An antibody against a helix-turn-helix protein, one mutant at a time

Let's begin with an arginine. It sits on a helix, next to a leucine and a turn away from a glutamate, offering charge and greasy surface side by side. It belongs to our target, an HTH cro/C1-type domain-containing protein from Enterobacterales.

Here is the target: MKGIPHAKVRAKLLSDPLSLLAYEEAHREAELALMLQNIREKAGITRTEIALRMGVTPPVVTRIEQNVIKASIHTLERYASACGSKLDIRAIDL

And here is our starting antibody Fv: VH: QVQLQESGPGLVKPSETLSLTCTVSGSSLSSLDIHWVRQPPGKGLEGLGVIYSNGSTFYNSALMSRVTISKDNSKSQVSLKMSSLTAADTAVYYCARERVPRGMDVWGQGTTVTVSS VL: DIQMTQSPSSLSASLGDRVTISCSASQGIRSRLNWYQQKPDGTVKLLIYYASNLQSGVPSRFSGSGSGTDYTLTISSLQPEDIATYYCQQRYDLPWTFGGGTKLEIK

Modelled complex:
């Protein structure tokens, strides 16, 4: 890693409002997707079994995982419940 | 805590339909996943199928044409129906509560079913 | 369906012995493997889940290990109340299938 070129690129990205918005959305989506993957792996069940527990089809489960930022809180709670987990959603001060 | 109790006829005739009931206490059936498992005399355990809290079912493929699992949340009862009985269906029948990630962590005592002329 | 093969089918051991029971899957099951104990009266209990995790209330003399296709249940020091038949079960893919069982007796 070269510090100065990376820092300069990141600073420019964060100073542009539209670029910053896109960056933040991608980061949140990656974190939520990793959370779903982690709770599924800990549960030790397949997407087929998650689908059965949710009352949907396996393609719907895949679509939720691939587009996680657009899933409702209700849908994410159902996914977590199917995996034997419970969501803990918090608002924090900035 | 959660308790399960199987009930049904002890003796049934070939070609008839078996009807068994699993009665759940200590928790709401609407939040539970319930399996049926049987054990023929001197043999091992065989899963028959599951009914999830939402009512979705999955059946053992070898038996799925003959087996139906249903429930009545208001009566806290899960039902197993199996058609076209033969002597090979003689077994102890269990219901079991499944919990992710644990598996079948609460079992009933089992009920013996004999299929005989 | 995933086939589960247990060995031995029966086993006789002395009190205090270390007992090992084997379970083999027809394909990799990524440690989605449970062990159950069935007492002579027919009562069934979960012992081990996810290959190595001890269920609540199960004595620490029970342990599980393995990966891929090959798994073991170990009793470090056999007690009289351990007279039972032991079953493995894969939870990797539906239908969840059981091994044939291992009947454990004390000499």
């Amino acid at each position: 890693m070269k510090g100065i070129p990376h820092a300069k690129v990141r600073a420019k990205l964060l100073s542009d409002p539209l670029s910053l918005l896109a960056y933040e959305e991608a980061h949140r989506e990656a974190e939520l997707a990793l959370m779903l993957q982690n709770i599924r792996e800990k549960a030790g069940i397949t997407r087929t079994e998650i689908a059965l527990r949710m009352g949907v089809t396996p393609p719907v489960v895949t679509r939720i995982e691939q587009n996680v930022i657009k899933a409702s809180i209700h849908t994410l709670e159902r996914y977590a419940s199917a995996c034997g987990s419970k969501l803990d959603i918090r608002a924090i001060d900035l | 805590q959660v308790q399960l109790q199987e009930s049904g006829p002890g003796l049934v005739k070939p070609s008839e339909t078996l009807s068994l009931t699993c009665t759940v206490s200590g928790s709401s059936l609407s939040s539970l996943d319930i399996h049926w498992v049987r054990q023929p005399p001197g043999k091992g355990l065989e899963g028959l199928g599951v009914i999830y809290s939402n009512g979705s079912t999955f059946y053992n493929s070898a038996l799925m044409s003959r087996v139906t699992i249903s429930k009545d949340n208001s009566k806290s009862q899960v039902s197993l129906k199996m058609s076209s009985l033969t002597a090979a269906d003689t077994a102890v029948y269990y219901c079991a509560r499944e919990r992710v990630p644990r598996g079948m962590d609460v079992w009933g005592q089992g009920t013996t079913v004999t299929v005989s002329s | 369906d995933i086939q589960m093969t247990q060995s031995p089918s029966s086993l006789s051991a002395s009190l205090g012995d270390r007992v090992t029971i084997s379970c083999s899957a027809s394909q990799g099951i990524r440690s989605r493997l449970n062990w159950y104990q069935q007492k002579p009266d027919g009562t069934v209990k979960l012992l081990i889940y996810y290959a190595s995790n001890l269920q609540s209330g199960v004595p620490s003399r029970f342990s599980g290990s393995g990966s891929g296709t090959d798994y073991t249940l170990t009793i470090s020091s056999l007690q009289p109340e351990d007279i039972a038949t032991y079953y493995c079960q894969q939870r990797y893919d539906l239908p969840w299938t059981f091994g044939g069982g291992t009947k454990l007796e004390i000499k």

I number residues sequentially along each chain; those marked heavy or light are the antibody's, and the rest are the target's. Every structure and effect I describe is a computational prediction, judged at the interface, and none is measured.

Our arginine is Arg53. At the outset it forms salt bridges with heavy Asp33 and Glu98, while heavy CDR-H2 lies against Leu52. The light chain meets Glu49 and the stretch from Glu41 to Gly44, where a helix runs into a loop. The starting design is our first lead.

We start with lysine in place of light Tyr92, which grazes Thr46. Where this substitution is made, predicted affinity slips. The mutant has no reliable pose, so contacts cannot tell us why.

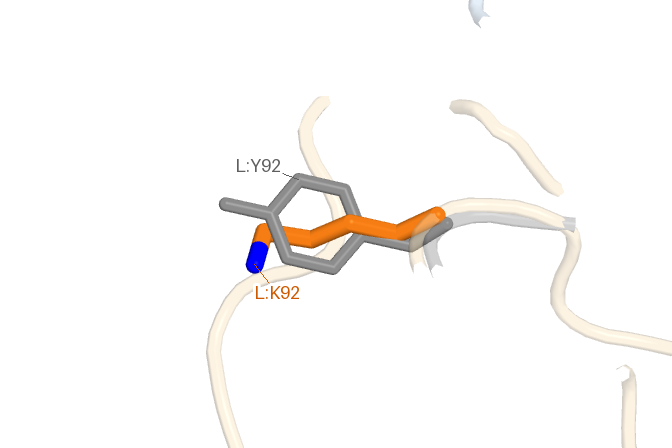
Lysine (orange) in place of light Tyr92 (gray), overlaid on the earlier pose, with no target residue (blue in these close-ups) near enough to draw. Dashes in these pictures mark polar contacts in a single prediction; the discussion ignores those that don't recur across predictions.

Next comes serine in place of heavy Asn54, which hydrogen-bonds to the backbone of Leu52 and Arg53. My guess, from the prediction, is that this strengthens binding. Serine keeps the bond to Leu52, heavy Ser56 and Val100 gain packing, and light Arg30 and Arg32 lose their salt bridges to Glu41. Perhaps a smaller residue lets the loop settle closer. This becomes the current lead.

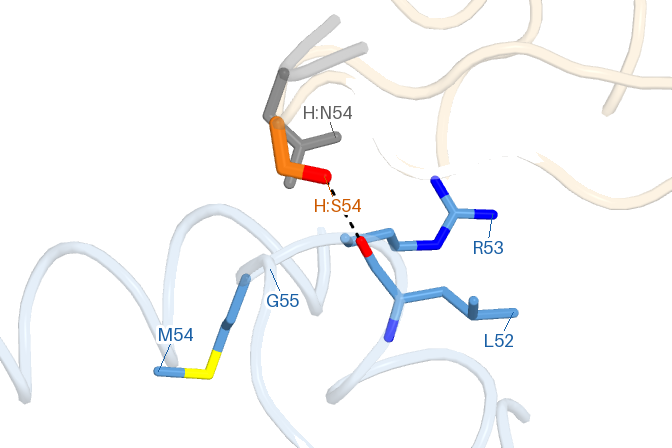
Serine in place of heavy Asn54, beside Leu52 and Arg53.

Now take phenylalanine in place of that heavy Ser54, with its bond to Leu52. Our model suggests that this hinders recognition of the target. The ring rests on Arg78 but cannot make the hydrogen bond. A small polar residue seems to suit this spot, and serine stays.

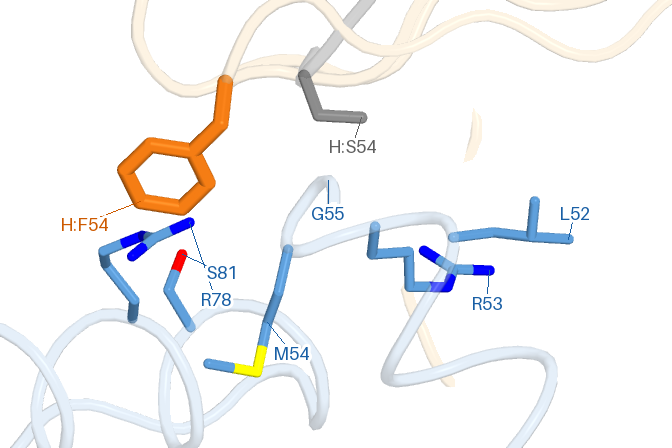
Phenylalanine in place of heavy Ser54, near Leu52, Arg53 and Arg78.

Consider glycine in place of heavy Asp33, a salt-bridge partner of Arg53. Modeling suggests that the binder loses affinity. Glycine makes no lasting contact, and renewed light-chain bonds to Glu41 do not compensate. I infer that pairing with Arg53 matters more, and the aspartate remains.

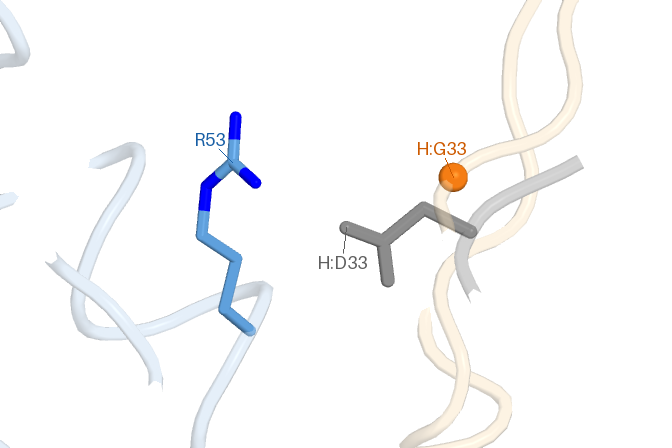
Glycine in place of heavy Asp33, opposite Arg53.

Then we have histidine in place of light Gln55, which has no consistent contact with the target. This mutant is likely to bind about as well as the current lead. Histidine finds no partner either, which probably explains it. The lead stands.

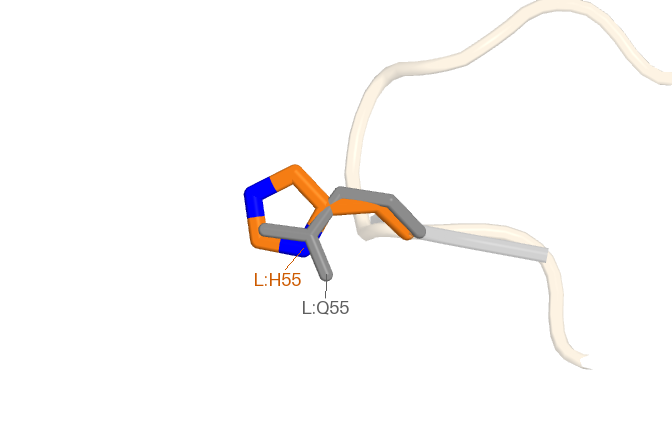
Histidine in place of light Gln55, with no target residue near enough to draw.

The next mutant has tryptophan in place of light Tyr50, which brushes Glu41 through Gly44, and lysine in place of light Trp96, which brushes Glu49 and Arg53. The predicted effect on its hold on the target: tighter. The tryptophan lies across Lys42, Ala43 and Gly44, the lysine forms a salt bridge with Glu49, and the Glu41 salt bridges return. Broader packing and complementary charge are both plausible reasons, and this mutant cannot separate them. Both substitutions enter the current lead.

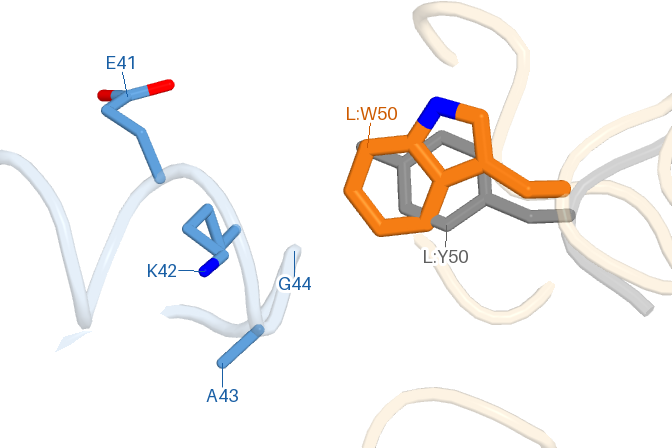
Tryptophan in place of light Tyr50, beside Glu41 through Gly44.

In CDR-H3, we try isoleucine in place of heavy Pro101, which rests against Ala43. With this substitution, predicted affinity is preserved. Isoleucine only skims Lys42, Ala43, Cys83 and Gly84, and gains elsewhere appear to balance losses. We keep proline.

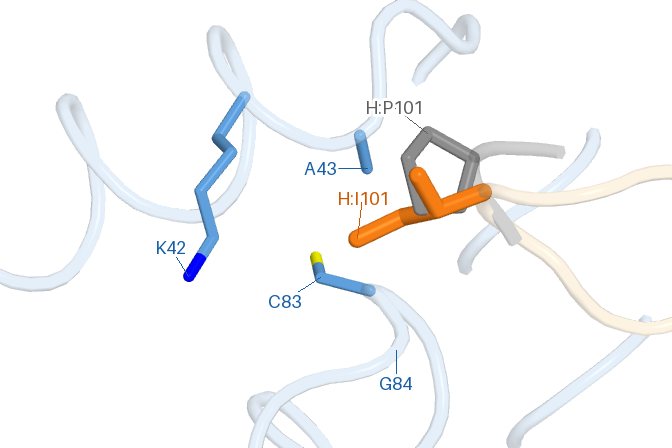
Isoleucine in place of heavy Pro101, near Lys42, Ala43, Cys83 and Gly84.

What about tryptophan in place of heavy Tyr52, which lies against Leu52 and Arg53? My guess from the model is that it strengthens binding. The partners are unchanged, and heavy Ser54 and Ser56 actually lose their bonds to Leu52. Presumably the larger ring better covers the leucine and the arginine's long side chain. This is now the current lead.

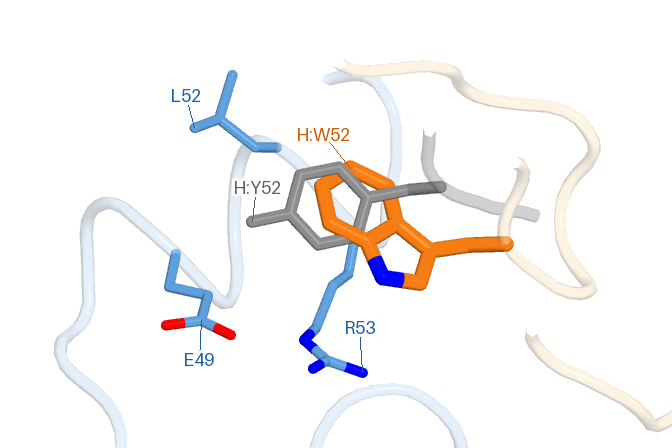
Tryptophan in place of heavy Tyr52, with Glu49, Leu52 and Arg53.

Along the same loop comes asparagine in place of heavy Ser56, now in only glancing contact with Leu52 through Gly55. Our model suggests that this enhances recognition. Asparagine hydrogen-bonds to the backbone of Arg53, so its extra reach may be what helps. We carry it forward.

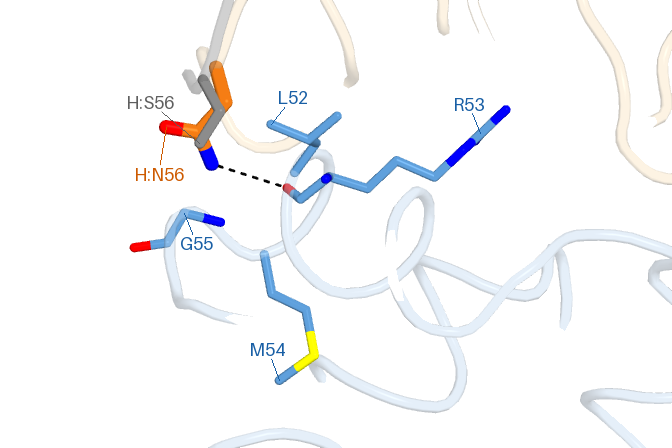
Asparagine in place of heavy Ser56, beside Leu52 through Gly55.

On this background, we revisit isoleucine in place of heavy Pro101, still resting on Ala43. Modeling suggests that the binder retains its affinity. Isoleucine now leans on Lys42, while light Trp50 loses its packing on Lys42 and Ala43. It looks like an even trade, and proline stays.

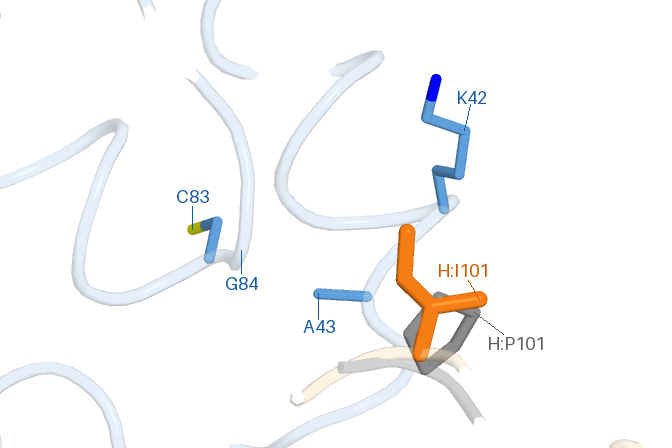
Isoleucine in place of heavy Pro101, near Lys42 and Ala43.

Now put tyrosine in place of both heavy Trp52, on Leu52 and Arg53, and light Trp50, on Lys42 through Gly44. This mutant is predicted to bind less avidly than the current lead. Heavy Tyr52 keeps those partners and adds Glu49, while heavy Ser54 and Asn56 shift their bonds from Arg53 to Leu52. Light Tyr50 bonds to the Glu41 backbone but packs only on Gly44. Smaller rings may cover less, though I cannot divide the loss between them. Both tryptophans stay.

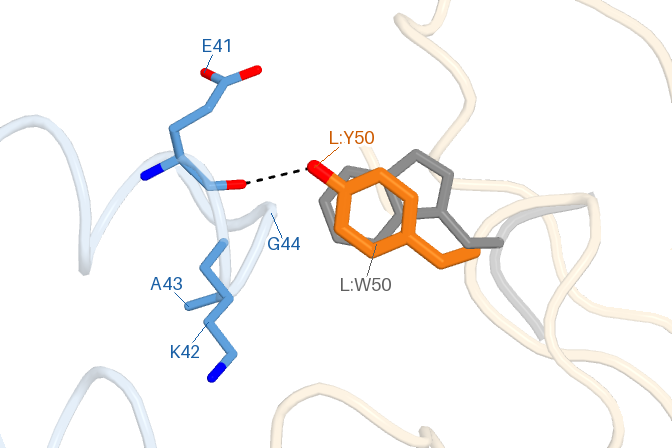
Tyrosine in place of light Trp50, beside Glu41 through Gly44.

Next is histidine in place of light Asp93, which just reaches Thr46. The computed effect on the binder's hold: much looser. No dependable pose emerges, and so faint a contact does not explain so large a drop. We keep aspartate.

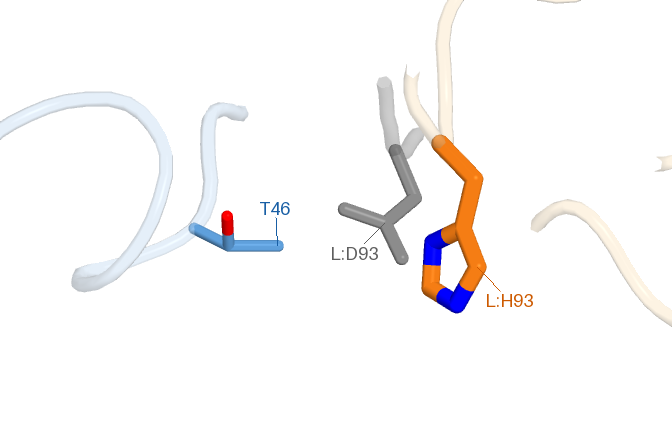
Histidine in place of light Asp93, near Thr46.

Another mutant combines aspartate in place of heavy Phe58, which presses on Leu52, with asparagine in place of light Arg91, which sits near the like-charged Arg53. Where these substitutions are made, predicted affinity falls steeply. The pose changes, and neither new residue holds a contact. A carboxylate is a poor partner for leucine, but either substitution could be responsible. Neither is kept.

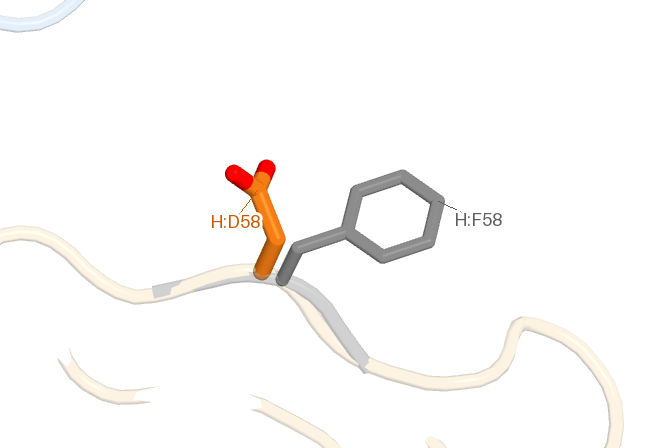
Aspartate in place of heavy Phe58, with the old binder overlaid on the new pose and no target residue near enough to draw.

Now comes arginine in place of light Trp50, the ring covering Lys42 through Gly44. Going by the prediction, my guess is that this weakens binding. Arginine bonds to the Lys42 backbone but gives up the packing. This patch seems to prefer a broad, flat face, so tryptophan stays.

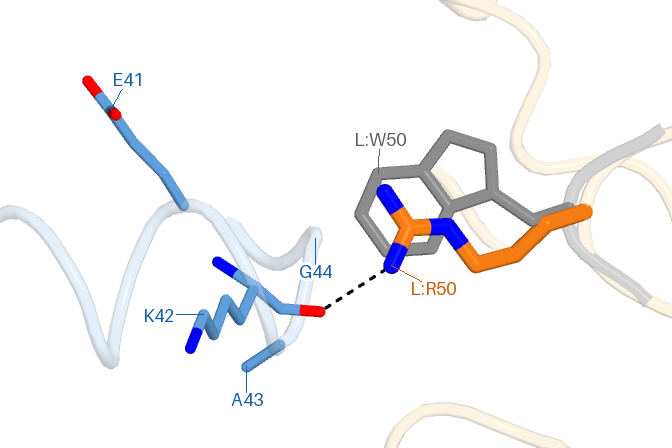
Arginine in place of light Trp50, beside Glu41 through Gly44.

Take phenylalanine in place of heavy Trp52, on Leu52 and Arg53, together with serine in place of heavy Asn56, bonded to the Arg53 backbone. Our model suggests that the pair hinders recognition. Phenylalanine keeps the same partners, and serine bonds to the backbone of Leu52 and Gly55. Serine has already trailed asparagine here, so the ring's share is uncertain. The lead is unchanged.

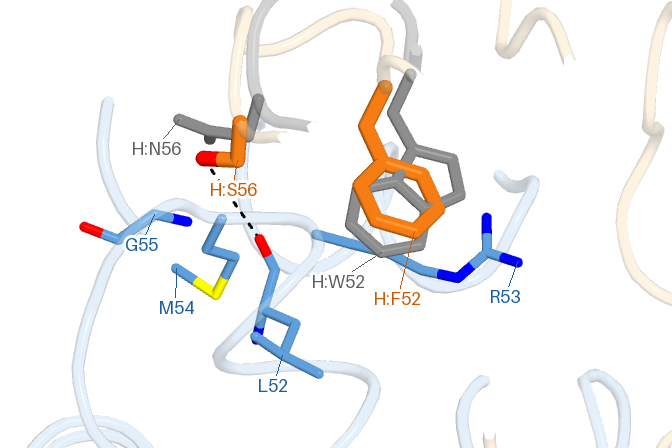
Phenylalanine in place of heavy Trp52 and serine in place of heavy Asn56, with Leu52 through Gly55.

Then there is phenylalanine in place of heavy Asn56, again the residue bonded to Arg53. Modeling suggests that the binder retains its affinity. The ring lies on Met54 and Gly55, so packing can apparently stand in for the hydrogen bond. We stay with asparagine.

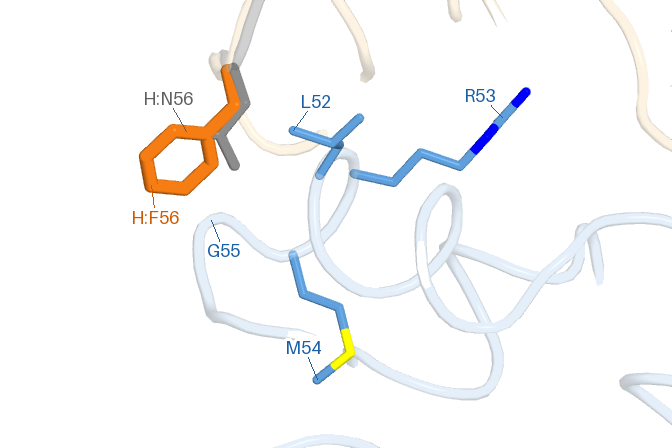
Phenylalanine in place of heavy Asn56, beside Arg53, Met54 and Gly55.

Consider glutamine in place of light Arg91, the positive charge near Arg53. This mutant is expected to bind about as well as the current lead. Glutamine merely brushes Gly44, and removing the repulsion brings no evident gain. That casts some suspicion on heavy Asp58 in the earlier pair, although glutamine is not asparagine. Arginine stays.

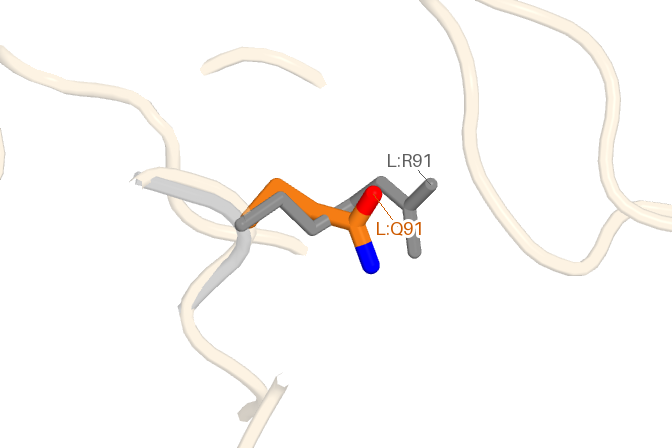
Glutamine in place of light Arg91, with no target residue near enough to draw.

Our best design, then, carries heavy Trp52, Ser54 and Asn56 with light Trp50 and Lys96. It is predicted to bind far better than the start, with a confidently modeled interface.

Here is its sequence: VH: QVQLQESGPGLVKPSETLSLTCTVSGSSLSSLDIHWVRQPPGKGLEGLGVIWSSGNTFYNSALMSRVTISKDNSKSQVSLKMSSLTAADTAVYYCARERVPRGMDVWGQGTTVTVSS VL: DIQMTQSPSSLSASLGDRVTISCSASQGIRSRLNWYQQKPDGTVKLLIYWASNLQSGVPSRFSGSGSGTDYTLTISSLQPEDIATYYCQQRYDLPKTFGGGTKLEIK

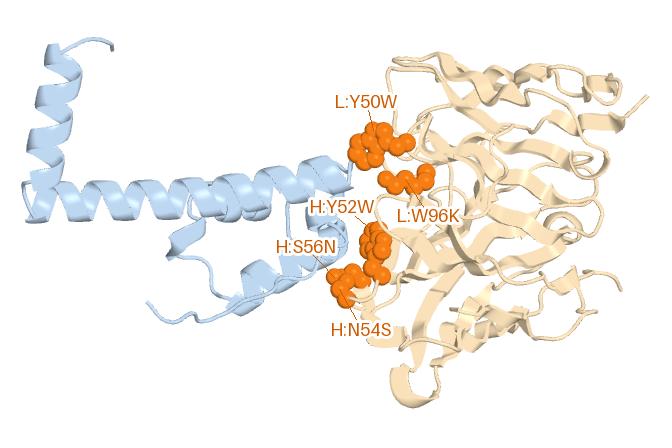
The final complex, with the target pale blue, the binder pale orange and the substituted side chains as orange spheres.

So what does this target want? The predictions favor a binder built around Arg53: acidic partners at heavy 33 and 98, and a large aromatic at heavy 52 covering both it and Leu52, with heavy Phe58 alongside. They favor a small polar residue at heavy 54, bonding to the backbone, and more reach than serine at heavy 56, whether polar or aromatic. On the light chain, they favor tryptophan at 50 over Lys42 through Gly44, together with lysine at 96 facing Glu49, though that lysine is never tested alone. Salt bridges to Glu41 appear dispensable.

They argue against losing heavy Asp33, putting a bulky ring at heavy 54 or arginine at light 50, and combining heavy Asp58 with light Asn91. They also favor leaving light Tyr92 and Asp93 alone, however slight their contacts look.